The target is a PaaX family transcriptional regulator from Alicyclobacillus.

Target sequence: MRPASLCFTIFGDNFRDLNVKVWVGSLIRYLGALGVTENAARVTFSRMVQQGLLEVFRNGQKSYYALSEQGKRRILDGVRRVYNWEEPRWDREWQVVVCNVSQLERETRERLRHELEWMGFGSLGRDLWVSPHKRYNALRQMLEEYGLTNRVHVFTALYEGPQFMQDVVHQAWDMEDVARRYDAFVVEFSSRHQMFHQKMVMGELTAEEAFVERTQLVHEFRKFLFIDPRLPTELLPPDWIGNEARQLFRRHHEFLSPLAERYFYEHLELLD

Starting nanobody, numbered sequentially along its chain: EVQLVESGGGLVQAGGSLRLSCVASGITLKNNAMAWYRQPPGNERDWVATIYKSFPFYADSVKGRFTVSRDNAKNTLYLQMNSLEPEDTATYYCWDIPRAIWGQGTLVTVSS

Folding the sequences together gives this model.
């Protein structure tokens, strides 16, 4: 696990208000519970300051860290999205990208395909990509960066068949792979939820263990921000496994929270 | 026996104000982290506010309208609720974080 990524997870999961100045000792304690050494934590904080993600404040012998405006945006655009996994209301319009890829060098063609897929576009063949989401600004920036603005056409379109929209979805995205990844998450964390529940009943679950488990839960679930194209409900099968994974995430998170919060506040020190 | 007892709920018109109290017995409040949660009818408990030492924290939905405070001499946690909206209708609970103890709740109803 990367210490900077864990640091962002800790900030996003525990700090209700991101406008705080946190004692370095508190942060070292939290990262230490997750297996990060004090030296690794201090190197990580220094690097995050150099990158403009953290700001340092001193009061006497103590150092405090605050998220910069850039750091706050990264949390709001990243880990915090797992708590507000809203499905967009779809206007039933498709954004369509057309490019004659046979006229591109192999490397440029692969790069274009990868960039479009990372934006959530699905492929309907070699030359055609679709998305139910409007990604115009990000798409324009990418095309300008790679010098492709004169080789790509972008449309907003209505689908009129003749196939069903579900067939378009199956062709455009590997939603079976996404479903398998969600299923693996559900299998793993259902088992862990049961185990931790038993530890709680037996009086064996510590506040530190709950803090660690909740942080790992958030850290694993946030990976779906990069894997799931977040298709509108209308384009998903009934009983979409992603919904089950999200429900399990919320349930396990809520279950762990009383003890996890106890650990968090027990070791927290803020600058007045 | 350790107990948290909420009071001050009731019926209020939209735009009105209420002050909730949470009195602790069997323990002395010592700048513990304490919180207010609310449970709208038929819904799950939602976090409202936390006080940690002198630091108050608020949910976005109540920021600027609600104020959490504590009087250690009276062993009491307060929630001042201003500019109330029908969406604030819920049973409000106080919570002592170090001991994981909930109060019994006090009902707030905001009519339009």
């Amino acid at each position: 696990m990367r210490p900077a990524s864990l640091c962002f997870t800790i900030f996003g999961d525990n700090f209700r208000d991101l406008n705080v100045k946190v004692w370095v000792g508190s942060l070292i304690r939290y990262l230490g519970a997750l297996g990060v050494t004090e030296n690794a934590a201090r190197v990580t904080f220094s690097r995050m300051v150099q990158q403009g993600l953290l700001e340092v404040f001193r009061n006497g012998q103590k150092s405090y860290y605050a998220l910069s405006e850039q750091g706050k945006r990264r949390i709001l655009d990243g880990v915090r999205r797992v708590y507000n996994w809203e499905e967009p209301r779809w206007d039933r319009e498709w954004q369509v990208v057309v490019c004659n890829v046979s006229q591109l060098e192999r490397e440029t063609r692969e790069r274009l395909r990868h960039e479009l897929e990372w934006m959530g576009f699905g492929s309907l063949g070699r030359d055609l990509w679709v998305s139910p989401h409007k990604r115009y600004n990000a798409l324009r920036q990418m095309l300008e960066e790679y010098g492709l603005t004169n080789r790509v056409h972008v449309f907003t379109a209505l689908y009129e068949g003749p196939q069903f929209m579900q067939d378009v979805v199956h062709q455009a995205w590997d939603m079976e792979d996404v479903a398998r990844r969600y299923d693996a998450f559900v299998v793993e964390f259902s088992s862990r939820h049961q185990m931790f529940h038993q530890k709680m009943v037996m009086g064996e679950l510590t506040a530190e263990e709950a803090f660690v488990e909740r942080t790992q839960l958030v850290h694993e679930f946030r990976k779906f921000l990069f894997i799931d194209p977040r298709l509108p409900t209308e384009l998903l099968p009934p009983d979409w496994i992603g919904n089950e994974a999200r429900q399990l995430f919320r349930r396990h998170h809520e279950f762990l929270s009383p003890l996890a919060e106890r650990y968090f506040y027990e070791h927290l020190e803020l600058l007045d | 026996e350790v107990q948290l007892v909420e009071s001050g709920g009731g019926l209020v018109q939209a735009g009105g104000s209420l002050r909730l109290s949470c009195v602790a017995s069997g323990i002395t409040l010592k700048n513990n982290a304490m919180a207010w949660y609310r449970q709208p009818p038929g819904n799950e408990r939602d976090w409202v506010a936390t006080i940690y030492k002198s630091f108050p924290f608020y949910a976005d939905s109540v920021k600027g309208r609600f104020t959490v405070s504590r009087d250690n001499a009276k062993n009491t946690l307060y929630l001042q609720m201003n500019s109330l909206e029908p969406e604030d209708t819920a049973t409000y609970y106080c919570w002592d974080i170090p001991r994981a103890i909930w109060g019994q709740g006090t009902l707030v109803t905001v009519s339009s």

All structures and binding effects here come from computation rather than measurement.

## Candidate S54D

Q: Could S54D, in CDR2, boost the nanobody's predicted affinity?

A: No, it likely reduces binding sharply. The binder's Ser54 only grazes the target's Asp272, and the variant cannot be placed reliably. Repulsion between neighbouring carboxylates is a plausible cause. The starting design remains the reference, against which candidates are built and judged.

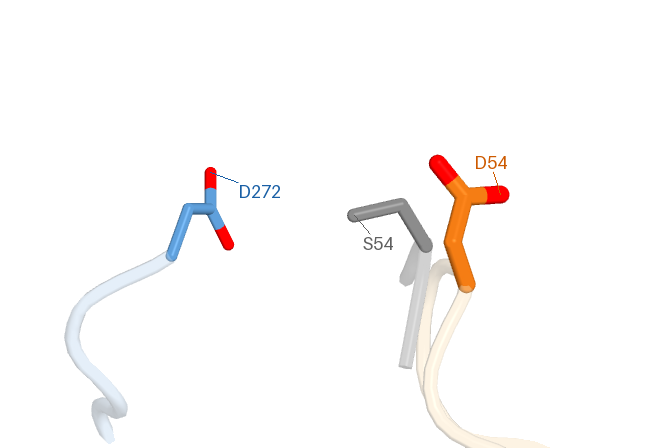
S54D beside the target's Asp272, with the old side chain gray, the new one orange and target residues blue. In every panel, a dashed line is a polar contact in that particular model; the discussion ignores those that don't recur across predictions.

## Candidate W95H

Q: How would you characterise the impact of W95H, in CDR3, on the bound state?

A: The modelled bound state is destabilised, so Trp95 stays. Its broad ring rests against the target's Pro258. Histidine, smaller and more polar, may cover that proline poorly, though its position is uncertain.

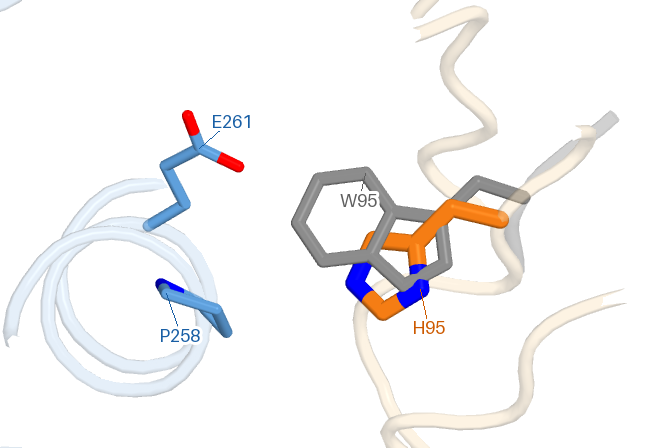
W95H with the target's Pro258 and Glu261.

## Candidate I97A

Q: Would I97A, in CDR3, hurt the binder's grip?

A: Yes, binding is predicted to weaken greatly, and Ile97 is retained. It lies against the target's Glu261 and Tyr265, whereas the variant finds no dependable arrangement. Alanine's methyl group is probably too short to reach those helical residues.

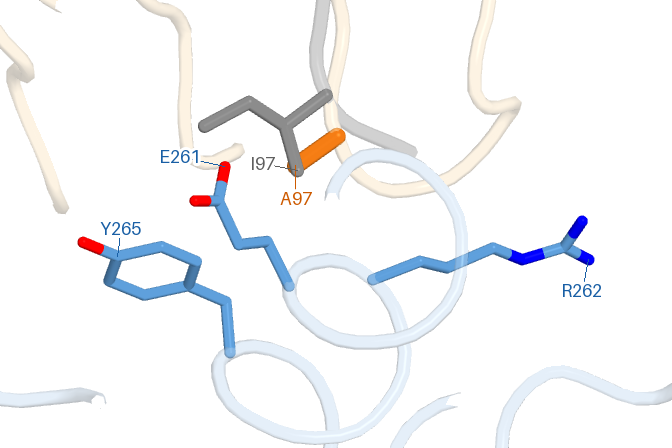
I97A with the target's Glu261, Arg262 and Tyr265.

## Candidate T50W

Q: Does T50W, in CDR2, tighten or loosen the modelled complex?

A: It loosens the predicted complex considerably and is discarded. The binder's Thr50 just brushes the target's Tyr265. Light contact need not mean spare room: tryptophan may crowd the site, although the variant's placement is too doubtful to confirm this.

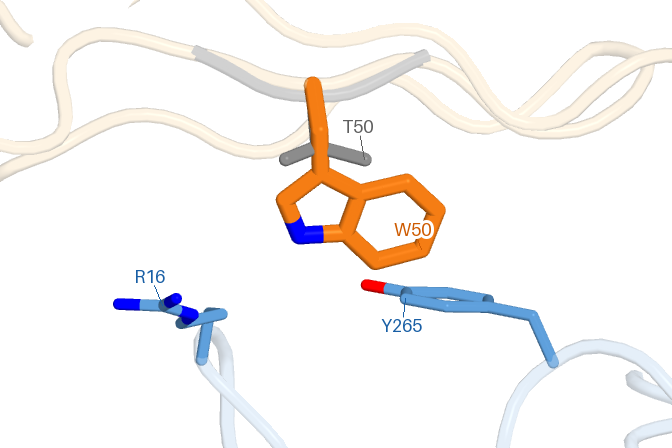
T50W laid onto the earlier design's pose, with the target's Arg16 and Tyr265.

## Candidate F55Y

Q: Could F55Y, in CDR2, strengthen predicted binding?

A: No, it likely reduces binding, and the reference stands. The binder's Phe55 nestles against the target's tail at Leu270, Leu271 and Asp272. Tyrosine yields no trustworthy binding geometry, perhaps because its hydroxyl suits the leucine surface poorly.

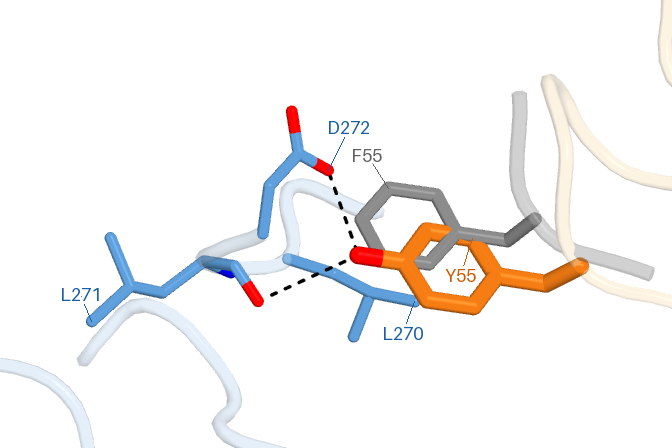
F55Y with the target's Leu270, Leu271 and Asp272.

## Candidate F57Y

Q: What does F57Y, in CDR2, do to the bound state?

A: The computed bound state is strongly destabilised, so the replacement is dropped. The binder's Phe57 leans on Asp17 and Val20 in a target loop. With tyrosine the fit is unresolved; burying a hydroxyl without a well-placed partner could be the cost.

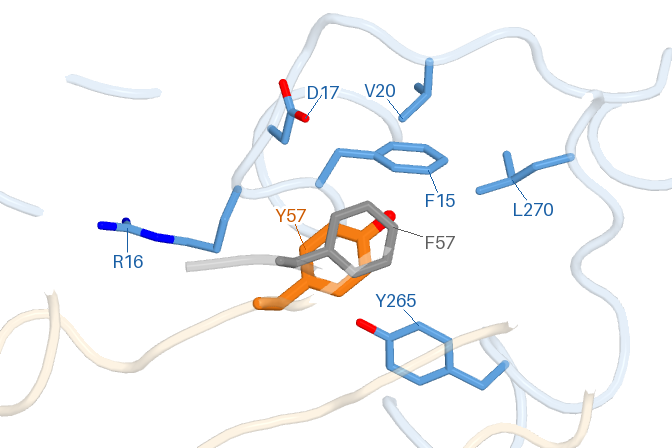
F57Y amid the target's Arg16, Asp17, Val20, Tyr265 and Leu270.

## Candidate F55M

Q: Would F55M hurt the nanobody's hold on the target?

A: Yes, it is expected to weaken binding, and Phe55 remains. The ring's contacts with the target's Leu270, Leu271 and Asp272 have no reliable counterpart in the variant. Methionine is hydrophobic but flexible, suggesting that a rigid, flat face matters here.

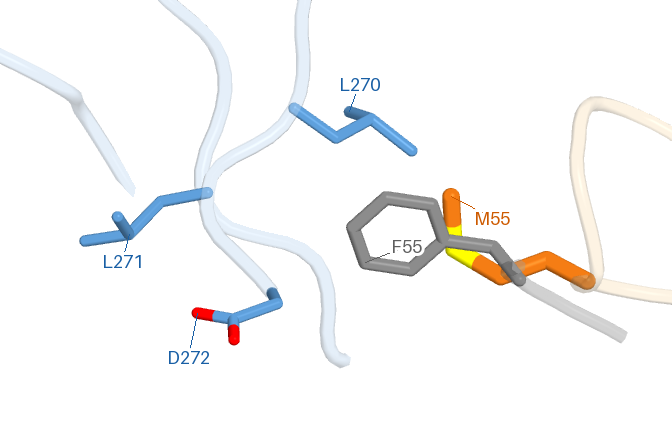
F55M with the target's Leu270, Leu271 and Asp272.

## Candidate F55L

Q: In the model, does F55L tighten or loosen the complex?

A: It loosens the modelled complex markedly and is set aside. How this variant sits is unclear. Short, branched leucine probably cannot span the target's Leu270, Leu271 and Asp272 as phenylalanine does.

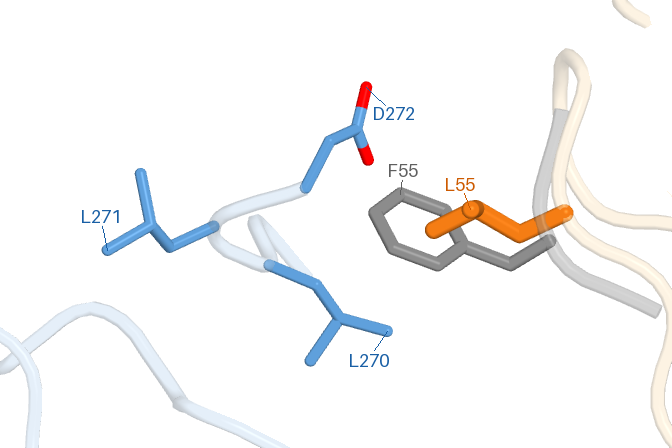
F55L with the target's Leu270, Leu271 and Asp272.

## Candidate F57W

Q: Could F57W boost predicted affinity?

A: Yes, it likely boosts binding, and this candidate becomes the reference. The binder's Trp57 keeps the contact with the target's Asp17, gives up Val20, and gains Arg16, Tyr265 and Leu270. Its wider ring appears to bridge the target's early loop and C-terminal region. Tyrosine's poor showing therefore seems more a matter of its hydroxyl than of bulk.

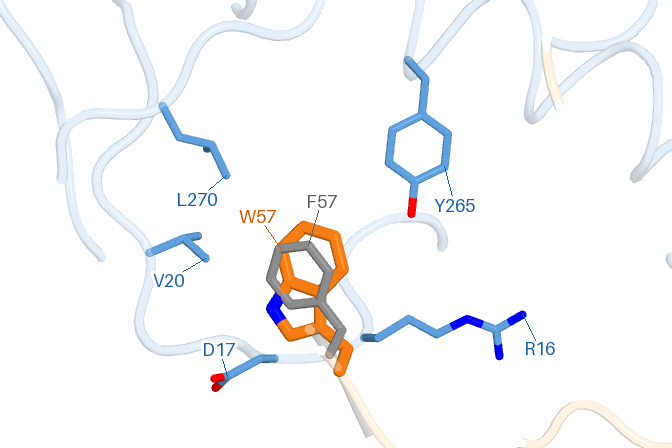
F57W with the target's Arg16, Asp17, Val20, Tyr265 and Leu270.

## Candidate F55L with Trp57

Q: How does F55L affect the bound state with Trp57 present?

A: The predicted bound state is heavily destabilised, and Phe55 is kept. In this reference it contacts the target's Leu270 and Asp272, while leucine again leaves the arrangement in doubt. Trp57 apparently cannot compensate for the missing ring, despite also touching Leu270.

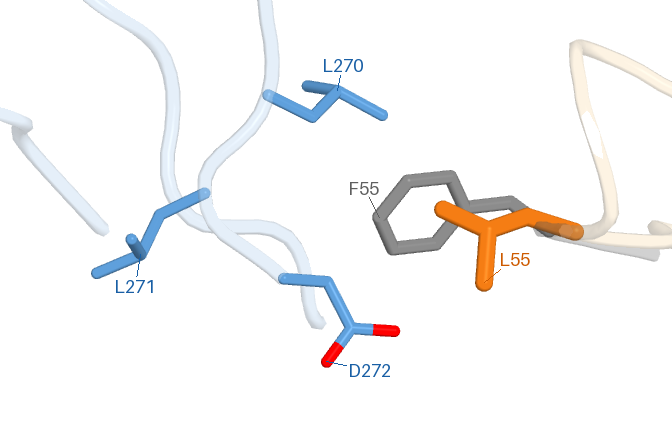
F55L in the Trp57 design, with the target's Leu270, Leu271 and Asp272.

## Candidate Y52K

Q: Would Y52K, in CDR2, hurt the binder's grip?

A: Yes, predicted binding weakens severely, so Tyr52 stays. It presses against the target's Tyr265 and Leu268 and hydrogen-bonds to the Leu268 backbone. The lysine variant has no convincing placement, and a flexible, charged chain presumably cannot combine ring packing with that bond.

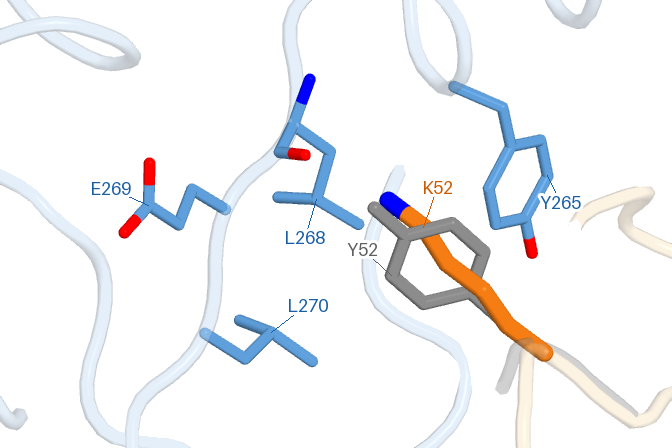
Y52K laid onto the earlier design's pose, with the target's Tyr265, Leu268, Glu269 and Leu270.

## Candidate F55E

Q: Does F55E tighten or loosen the computed complex?

A: It loosens the computed complex substantially and is not kept. The binder's Phe55 covers the target's Leu270 and Asp272. Glutamate's position is uncertain, but it removes the ring and probably brings negative charge to an already acidic tail.

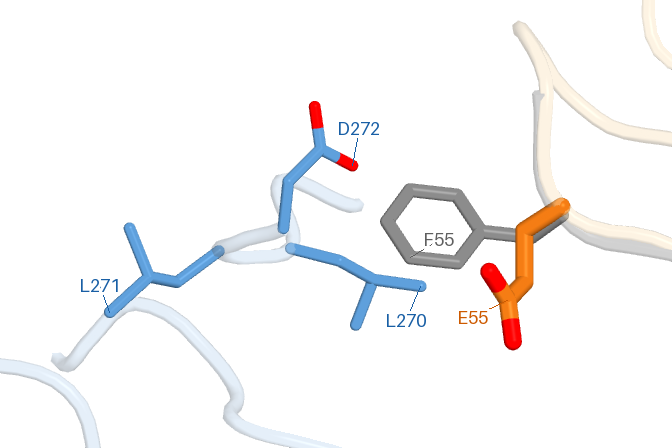
F55E laid onto the earlier design's pose, with the target's Leu270, Leu271 and Asp272.

## Candidate P98M

Q: Could P98M, in CDR3, raise predicted affinity?

A: Yes, it likely boosts binding greatly, giving a new reference. The binder's Pro98 only skims the target's Arg262 in the Trp57 design. Met98 lies against the target's Tyr265 and Glu266 and restores a backbone hydrogen bond to Arg262 seen in the starting design. Longer nonpolar reach, and perhaps a freer backbone, may suit this helix.

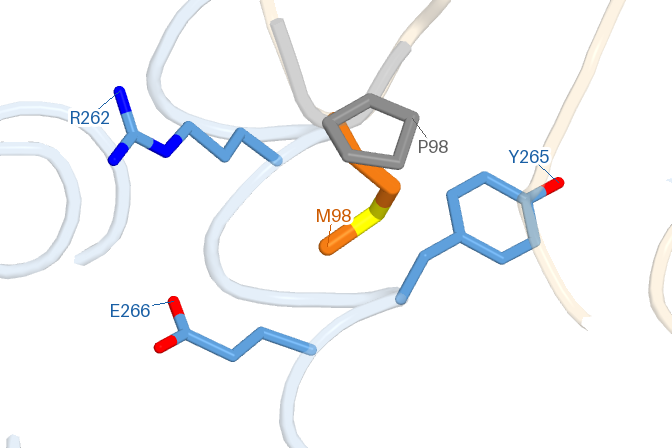
P98M with the target's Arg262, Tyr265 and Glu266.

## Candidate T50E

Q: How would you characterise the effect of T50E on the bound state?

A: The modelled bound state is greatly destabilised, and Thr50 remains. It now lightly touches the target's Arg16 and Tyr265. Glutamate could in principle pair with that arginine, but no dependable geometry emerges. Together with T50W, this suggests little tolerance for longer side chains.

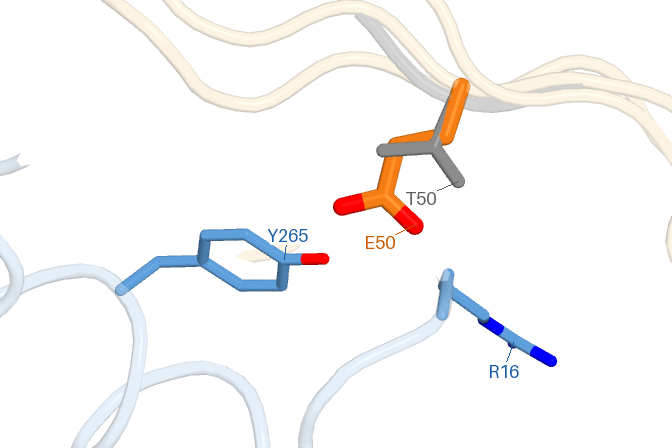
T50E laid onto the earlier design's pose, with the target's Arg16 and Tyr265.

## Candidate F55N

Q: Would F55N hurt the nanobody's hold?

A: Yes, predicted binding falls steeply, leaving the reference unchanged. The binder's Phe55 here fits against the target's Leu270, Leu271 and Asp272, while Asn55 makes only glancing contact with Leu270 and Asp272. A small polar amide seems unable to replace the ring's nonpolar surface.

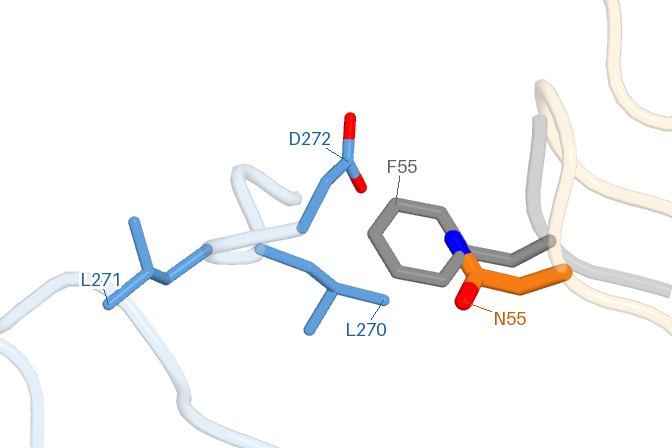
F55N with the target's Leu270, Leu271 and Asp272.

## Candidate A100I

Q: In the model, does A100I, in CDR3, tighten or loosen the complex?

A: It tightens the modelled complex and is carried forward. The binder's Ala100 has no consistent contact, whereas Ile100 reaches the target's Pro258, Leu259 and Arg262. Met98 loses its backbone hydrogen bond to Arg262, but the added hydrophobic packing apparently outweighs that loss.

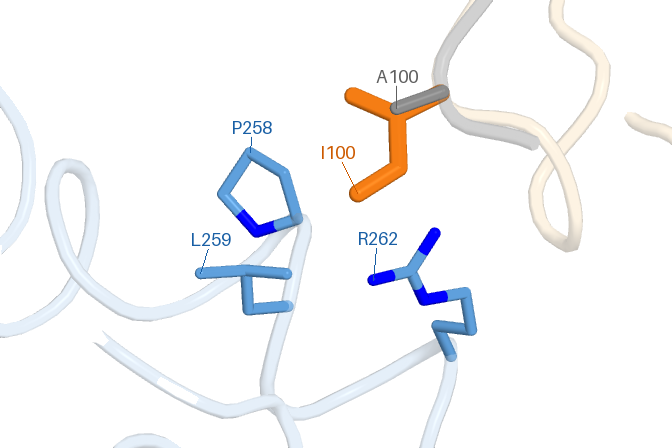
A100I with the target's Pro258, Leu259 and Arg262.

## What the target wants

The best design combines F57W, P98M and A100I. It is predicted to bind far better than the starting nanobody, with a confidently modelled interface.

Final sequence: EVQLVESGGGLVQAGGSLRLSCVASGITLKNNAMAWYRQPPGNERDWVATIYKSFPWYADSVKGRFTVSRDNAKNTLYLQMNSLEPEDTATYYCWDIMRIIWGQGTLVTVSS

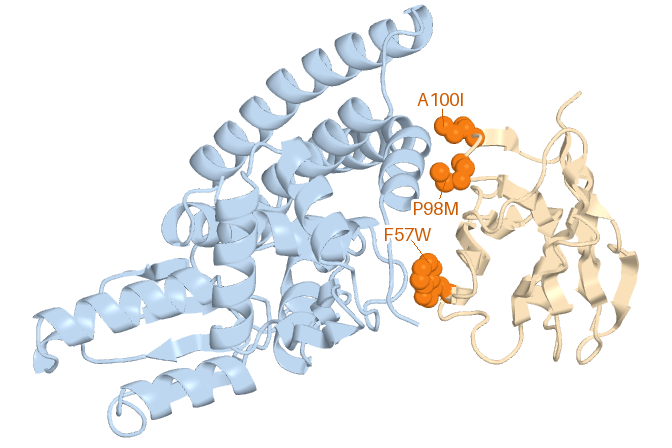
The whole final complex, with the target pale blue, the binder pale orange and side chains that differ from the start as orange spheres.

The predictions favor aromatic CDR2 side chains against the target's loops and nonpolar CDR3 side chains along its helix, with the target's Tyr265 contacted by both. In CDR2, they favor Tyr52 for packing and its bond to the target's Leu268 backbone, Phe55 against the tail, and Trp57 spanning the target's Arg16, Asp17, Tyr265 and Leu270. Small polar residues suit binder positions 50 and 54, and Ser54 hydrogen-bonds to the target's Asp272 in the final model.

In CDR3, the predictions favor Trp95 on the target's Pro258, Ile97 on Glu261 and Tyr265, Met98 on Tyr265 and Glu266, and Ile100 on Pro258, Leu259 and Arg262. The binder's Ala33 also touches the target's Tyr265, and its Tyr37 and Trp47 engage Arg16, though these positions are untested. So is the binder's Glu44, which sits near the target's like-charged Glu254.

The predictions disfavor acidic residues at binder positions 50, 54 and 55, bulk at 50, lysine at 52, smaller residues at 95 and 97, and tyrosine at 57. At position 55, every alternative tried is predicted to bind less well than phenylalanine.